Engineer: The target is a HEPN domain-containing protein from Liquorilactobacillus satsumensis, or possibly one domain of it: MEEKNYYLERAGIYRDGAQNAIELAAAGNLYTATLIFTSIKKASASELKKNTTNKAYHELLLKISESVEDKQELLNELGNIRQSCRNFIATFNKG

The starting antibody Fv, numbered sequentially along each chain, is: VH: EVQLVESGGGLVQPGGSLRLSCAASGFTFSSSFMVWVRQAPGKGLEWVAFINSSGSSTYYADTMKGRFTISRDNSKNTLYLQMNSLRAEDTAVYYCTRDFINENTFGVWGQGTLVTVSS VL: DIQMTQSPSSLSASVGDRVTITCSASSSVNIYYWYQQKPGKSPKPWIYRASKLVSGVPSRFSGSGSGTDFTLTISSLQPEDFATYYCQHLDIFFWTFGQGTKVEIK

Backbone model:
């Protein structure tokens, strides 16, 4: 996989994971939505341990991994992750 | 009663195509995330593909990328797997099942549908 | 990619024995399941979220673990427990199965 395609693919996975967790929460499945949120945080933290040369991608991973696991803020945190991923993808495609 | 029924399997030559179907009943299909899993004869379980409730997000195991397409028709409560460029190693029983199990959304696996890829 | 290594691949035990099956993930995970599959049958979900029994699963089954290491334990093996058991990890969208453990009655 080319390096450019890797970052776009990964950002898409985090965006879609956040979106799917939001959909589960809206359908009343808050517990599973929380489990997916934790998966997203763990995956991003694990990826941070790898050396990456892309500064914008590194900053995206930091934002995701530092999201607060709080049931009352779950939708806000997931929305922020989704938007950060969208912003990264949009900027990365322009550059 | 939650029920999933796979169909569309059969004998096909290498390079051929098949479309599998999975008919769902007993739960709100349009709100469920669905997967395909396969099992080659005498072998373990292998995840094939994922689709979210609207069909807007799909993901595939690396070995199926570019050859298989998961889709759904929520008006017919049906999940699909389009398989192209079939190879002998795609010979397996194919199951559909519901993703994200908990005490109230636990899915039942269907009986599966056998795909045999042979000359 | 997270890999799952399941151990042992097979075991033979007597009725009444305590049986332990382990899975190790290559990275820390938080959503995992166990499945039971009998010959000629579809897999049955057995344990979800590491430790919670699916409705109808006998209480002699238990699951535990966190991070990278997970176990399924049968406290007193019964003849109907002859099956292959699979662990499975869910990483956002991606399912990964262990290779299975075949439990045989001696």
């Amino acid at each position: 996989m080319e390096e450019k395609n890797y970052y776009l693919e990964r950002a898409g996975i985090y965006r879609d994971g956040a979106q799917n967790a939001i959909e589960l929460a809206a359908a009343g499945n808050l517990y599973t939505a929380t489990l997916i949120f934790t998966s997203i945080k763990k995956a991003s933290a694990s990826e941070l341990k790898k050396n990456t040369t892309n500064k914008a991608y590194h900053e995206l991973l930091l934002k995701i991994s530092e999201s607060v696991e709080d049931k009352q803020e779950l939708l806000n945190e997931l929305g922020n992750i989704r938007q950060s991923c969208r912003n990264f993808i949009a900027t990365f495609n322009k550059g | 009663e939650v029920q999933l029924v796979e169909s569309g399997g059969g004998l096909v030559q290498p390079g051929g195509s098949l479309r599998l179907s999975c008919a769902a009943s007993g739960f709100t299909f349009s709100s469920s995330f669905m997967v395909w899993v396969r099992q080659a004869p005498g072998k373990g379980l292998e995840w094939v593909a994922f689709i979210n409730s609207s069909g807007s997000s799909t993901y595939y195991a690396d070995t199926m990328k570019g050859r298989f397409t998961i889709s759904r028709d929520n008006s017919k409560n049906t999940l699909y797997l389009q398989m192209n460029s079939l190879r002998a190693e795609d010979t397996a029983v194919y199951y559909c099942t519901r993703d994200f199990i908990n005490e109230n959304t636990f899915g039942v696996w269907g009986q599966g549908t056998l795909v045999t890829v042979s000359s | 990619d997270i890999q799952m290594t399941q151990s042992p691949s097979s075991l033979s035990a007597s009725v009444g024995d305590r049986v332990t099956i382990t899975c190790s993930a290559s990275s820390s995970v938080n959503i995992y399941y166990w499945y039971q599959q009998k010959p000629g049958k579809s897999p049955k979900p057995w344990i979800y979220r590491a430790s919670k029994l699916v409705s109808g699963v006998p209480s002699r089954f238990s699951g535990s673990g966190s991070g990278t290491d997970f176990t399924l334990t049968i406290s007193s093996l019964q003849p109907e427990d002859f099956a292959t058991y699979y662990c499975q990890h869910l990483d956002i969208f991606f399912w990964t199965f262990g290779q299975g453990t075949k439990v045989e009655i001696k």

Where does it sit?

Analyst: On a mostly helical face. The heavy chain meets target D16, N20, L24, T32, I36 and loop residue N29, while the light chain covers target I13 and the stretch from Y31 to A43. Every structure and effect here is a prediction, with no binding measurements behind it.

Engineer: The first step pairs heavy-chain Y59F and N102Y. Y59 lies against target I13 and D16 and hydrogen-bonds to D16; N102 bonds to target N29.

Analyst: That ranks lower than the start, which remains the working design. F59 keeps only I13, and Y102 just grazes target N29 and T32. Both hydrogen bonds disappear, and either loss could matter.

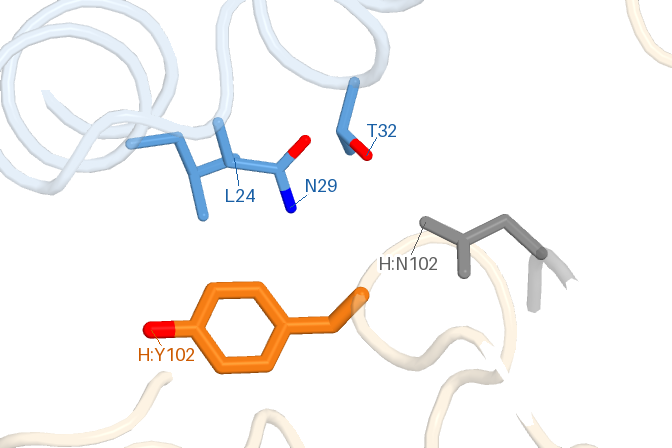
Heavy-chain N102Y near target L24, N29 and T32, with the old binder overlaid on the new pose; old side chains are gray, new ones orange and target residues blue. Throughout, dashed lines are the polar contacts of just the one model drawn; the text goes by what most predictions agree on, which may be fewer bonds.

Engineer: What about heavy-chain Y59L with light-chain N30T? Y59 holds target I13 and D16. N30, in CDR-L1, bonds to target S39 and the L35 backbone and touches T38 and K42.

Analyst: By the model, it is far less likely to bind. L59 hardly reaches I13, and T30 keeps only L35. A new salt bridge from heavy-chain K65 to target E9 apparently cannot offset the lost hydrogen bonds.

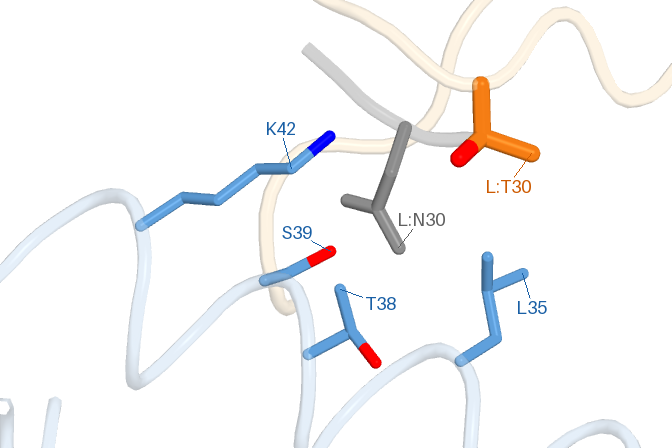
Light-chain N30T with target L35, T38, S39 and K42.

Engineer: Next are heavy-chain F33Y and S53T. F33, in CDR-H1, rests on target N20 and L24; S53 has no consistent contact.

Analyst: The pair ranks far lower. The model cannot place this variant reliably, so there are no contacts to explain it.

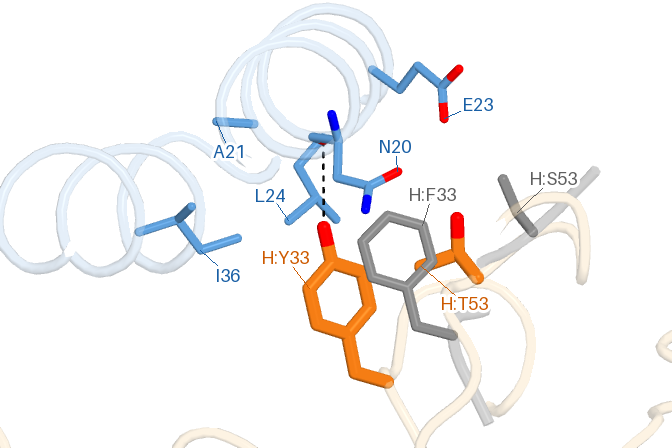
Heavy-chain F33Y and S53T near target N20, E23 and L24.

Engineer: And light-chain N30V with F93Y? N30 has its bonds to target L35 and S39, while F93, in CDR-L3, covers target I13, D16 and G17.

Analyst: Much lower in rank. V30 touches L35 and K42, but its side chain cannot hydrogen-bond, and Y93 loses G17. As with threonine, a branched residue may be a poor substitute for the amide at 30, though neither edit comes alone.

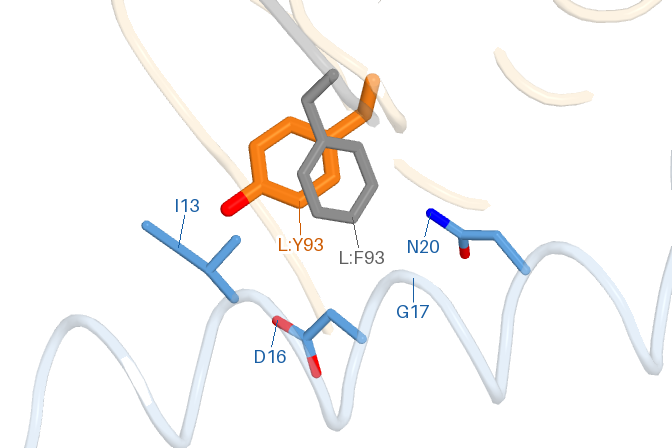
Light-chain F93Y with target I13, D16, G17 and N20.

Engineer: Now heavy-chain F100R and light-chain F93R. F100, in CDR-H3, sits against target T32 and I36, and F93 against target I13, D16 and G17.

Analyst: Binding becomes far less likely in the model, and the pose moves. R100 reaches target L24 and T32 and bonds to N29 through its backbone, but leaves I36. R93 keeps only I13, with no salt bridge to D16. Charged groups probably fit poorly on these partly nonpolar patches.

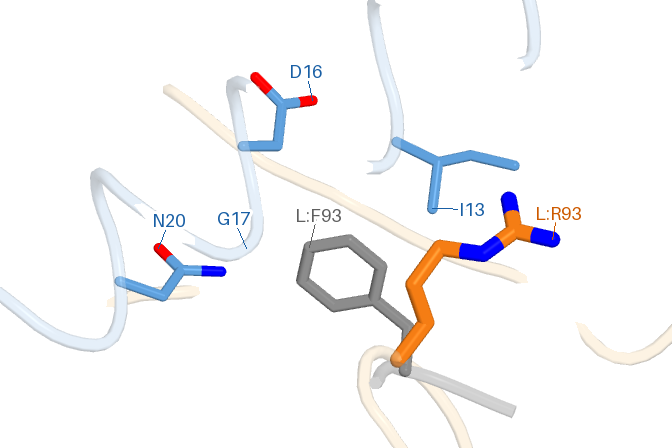
Light-chain F93R with target I13, D16, G17 and N20.

Engineer: Take heavy-chain F100G with light-chain D91Y. F100 contacts target T32 and I36; D91 only brushes target A43.

Analyst: This ranks higher and becomes the working design. Y91 settles against A43 and hydrogen-bonds to target R10. The backbones of heavy-chain G100 and I101 bond to target N29, the latter also to T32, and heavy-chain S57 bonds to target D16. Glycine may let the loop approach more closely, but the tyrosine could equally account for the gain.

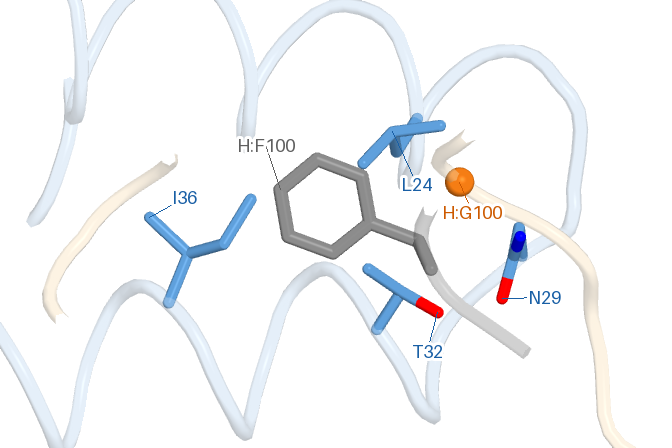
Heavy-chain F100G with target L24, N29, T32 and I36.

Engineer: What does heavy-chain F33Y do alone, replacing the ring on target N20 and L24?

Analyst: It ranks far lower, with no dependable pose. Only a hydroxyl is added, which suggests this spot tolerates extra size or polarity badly.

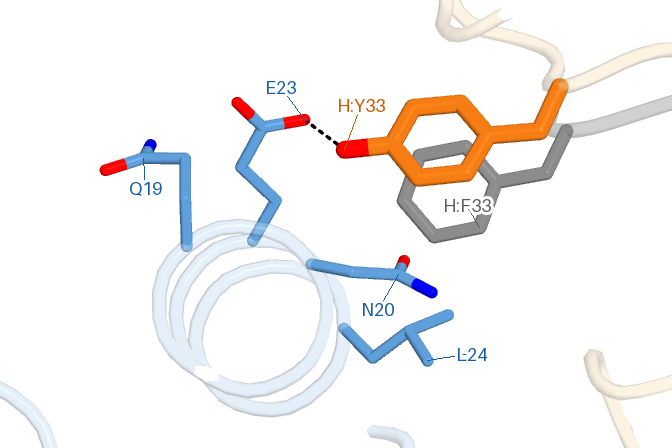
Heavy-chain F33Y near target Q19, N20, E23 and L24.

Engineer: Suppose heavy-chain F33Y comes with G100Y. F33 touches target N20 and L24, and the G100 backbone bonds to target N29.

Analyst: The result ranks below the working design. Y100 spans target L24, T32 and I36. Y33 keeps N20 and bonds to target E23, but leaves L24. The CDR-H3 backbone bonds vanish, as does the bond from heavy-chain S53 to E23, and those losses may outweigh the added packing.

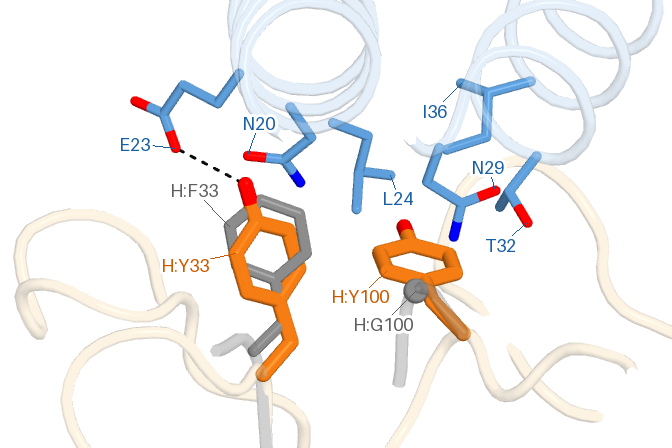
Heavy-chain G100Y and F33Y with target N20, E23, L24, N29, T32 and I36.

Engineer: How about heavy-chain I101L and E103D? The I101 backbone bonds to target N29 and T32; E103 has no lasting contact.

Analyst: The model finds it less likely to bind. L101 leans on target T32 and I36, while D103 skims N29. Positions 100 and 101 both lose their backbone bonds, perhaps because the loop sits differently.

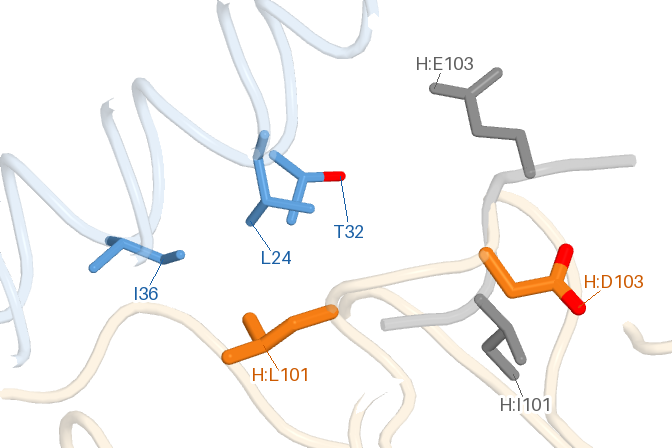
Heavy-chain I101L and E103D near target L24, T32 and I36, with the old binder overlaid on the new pose.

Engineer: Then heavy-chain G100Y with I101L. Both old residues bond through the backbone to target N29, and I101 to T32 as well.

Analyst: It ranks higher, and both edits join the working design. Y100 lies across target N20, L24, T32 and I36, hydrogen-bonds to N20 and keeps the backbone bond to N29. L101 makes only glancing contact. Heavy-chain Y59 gains a bond to the target G12 backbone, while light-chain Y91 loses R10. A ring that fills a nonpolar patch and has a partner for its hydroxyl is a plausible explanation. Still, each edit has lost in another pairing, so the credit stays with the combination.

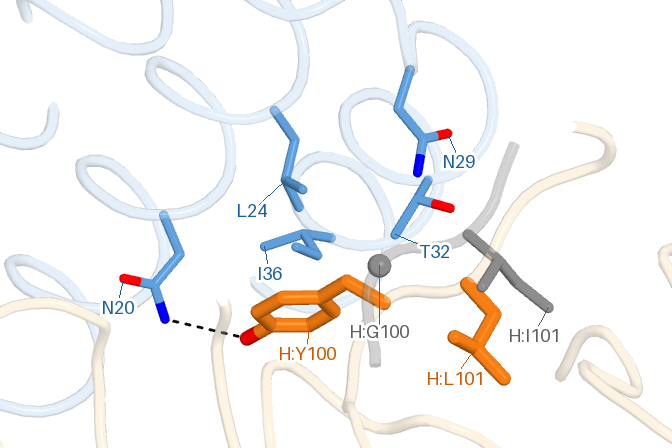
Heavy-chain G100Y and I101L with target N20, L24, N29, T32 and I36.

Engineer: What is heavy-chain F33Y like on this background, where F33 touches target N20, E23 and L24?

Analyst: Far less likely to bind, by the model. Y33 keeps N20 and bonds to E23 but gives up L24, and heavy-chain Y100 stops packing against N20. The hydroxyl may disturb how both rings fit, so an added hydrogen bond need not help.

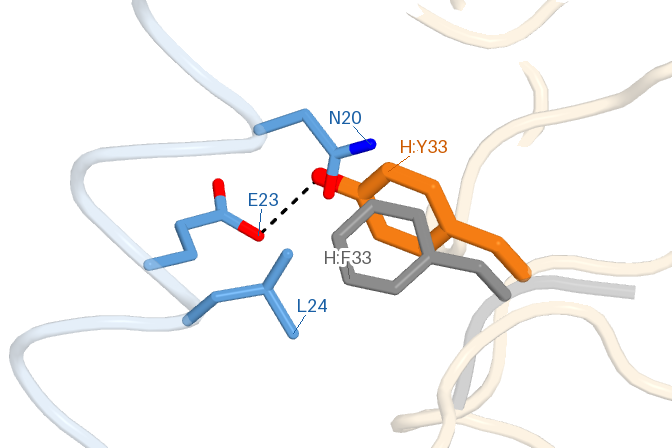
Heavy-chain F33Y with target N20, E23 and L24.

Engineer: Consider light-chain F93M alone. F93 now contacts target I13 and D16.

Analyst: That ranks higher and is carried forward. M93 touches only D16, so the contacts do not explain the gain. A slimmer, flexible side chain may simply sit more easily against this helix.

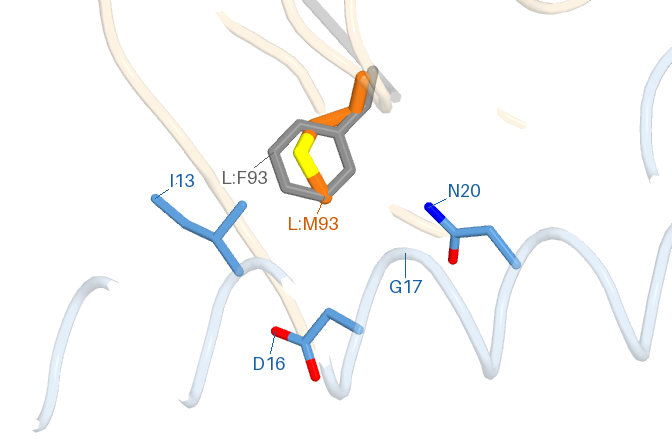
Light-chain F93M with target I13, D16, G17 and N20.

Engineer: Next, heavy-chain L101S and light-chain M93W. L101 grazes target T32, and M93 rests on target D16.

Analyst: The rank drops sharply. S101 has no stable contact. W93 covers target I13, D16 and G17, but light-chain F94 loses I13 and heavy-chain F33 loses target E23. Tryptophan may crowd its neighbours, or leucine may be needed to support its loop.

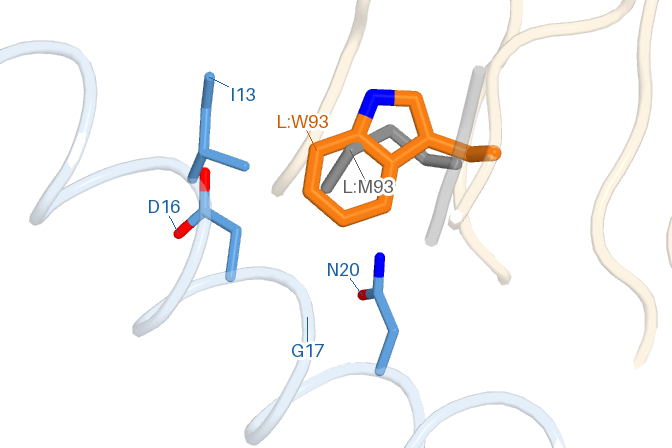
Light-chain M93W with target I13, D16, G17 and N20.

Engineer: And heavy-chain F33Y with light-chain Y91R? F33 meets target N20, E23 and L24; Y91 meets target A43.

Analyst: It falls far below the working design and yields no trustworthy pose. F33Y is damaging by itself, so this says little about arginine at 91.

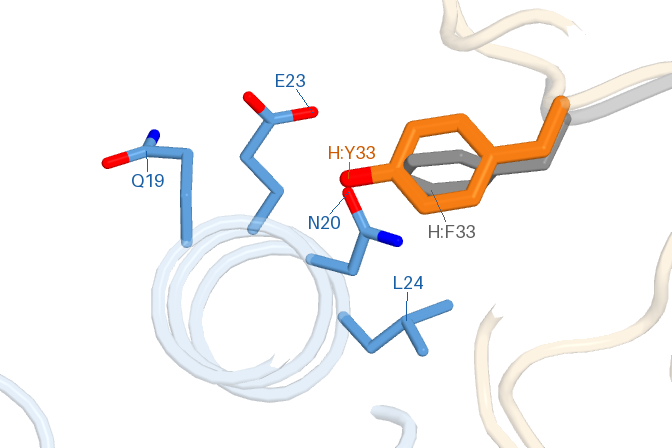
Heavy-chain F33Y near target Q19, N20, E23 and L24, with the variant overlaid on the earlier design's pose.

Engineer: What about light-chain I31M? I31 lies against target L35.

Analyst: It ranks about level, so I31 stays. M31 keeps L35 and reaches target I36, and light-chain N30 regains its bond to target S39. Either nonpolar side chain seems adequate here.

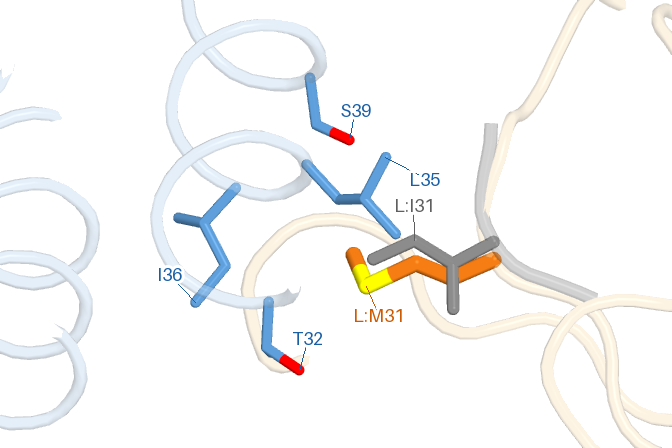
Light-chain I31M with target T32, L35, I36 and S39.

Engineer: Which design is best overall?

Analyst: The one with heavy-chain F100Y and I101L plus light-chain D91Y and F93M. It ranks far higher than the start, with a confidently predicted interface: VH: EVQLVESGGGLVQPGGSLRLSCAASGFTFSSSFMVWVRQAPGKGLEWVAFINSSGSSTYYADTMKGRFTISRDNSKNTLYLQMNSLRAEDTAVYYCTRDYLNENTFGVWGQGTLVTVSS VL: DIQMTQSPSSLSASVGDRVTITCSASSSVNIYYWYQQKPGKSPKPWIYRASKLVSGVPSRFSGSGSGTDFTLTISSLQPEDFATYYCQHLYIMFWTFGQGTKVEIK

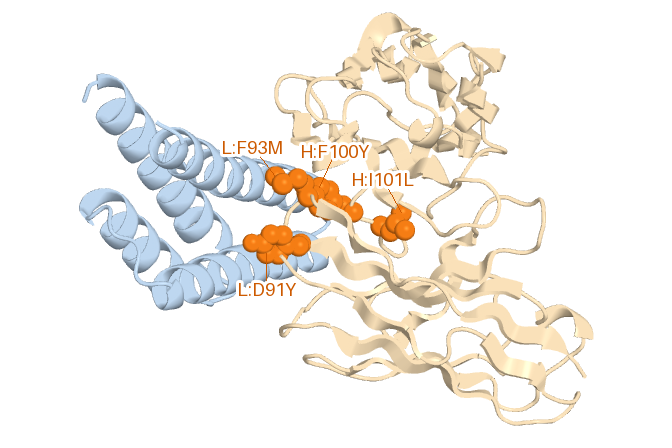
The final complex, target pale blue and binder pale orange, with side chains that differ from the start as orange spheres.

Engineer: So what does this target want from a binder?

Analyst: The predictions favor aromatic cover around target N20 and L24: phenylalanine at heavy-chain 33, and tyrosine at 100, paired with L101, bonding to N20 and extending to T32 and I36. They favor hydroxyls for target D16, from heavy-chain S57 and Y59, with heavy-chain K65 opposite target E9.

On the light chain, they favor flexible methionine at 93 and a nonpolar residue at 31 against target L35. Light-chain Y91, I92 and F94 cover target A43, I40 and I13 respectively, and S28 bonds to target K42.

The clearest thing to avoid is tyrosine at heavy-chain 33. With less certainty, since the edits come in pairs, the predictions also disfavor replacing heavy-chain Y59 or light-chain N30, arginine at heavy-chain 100, and arginine or larger rings at light-chain 93.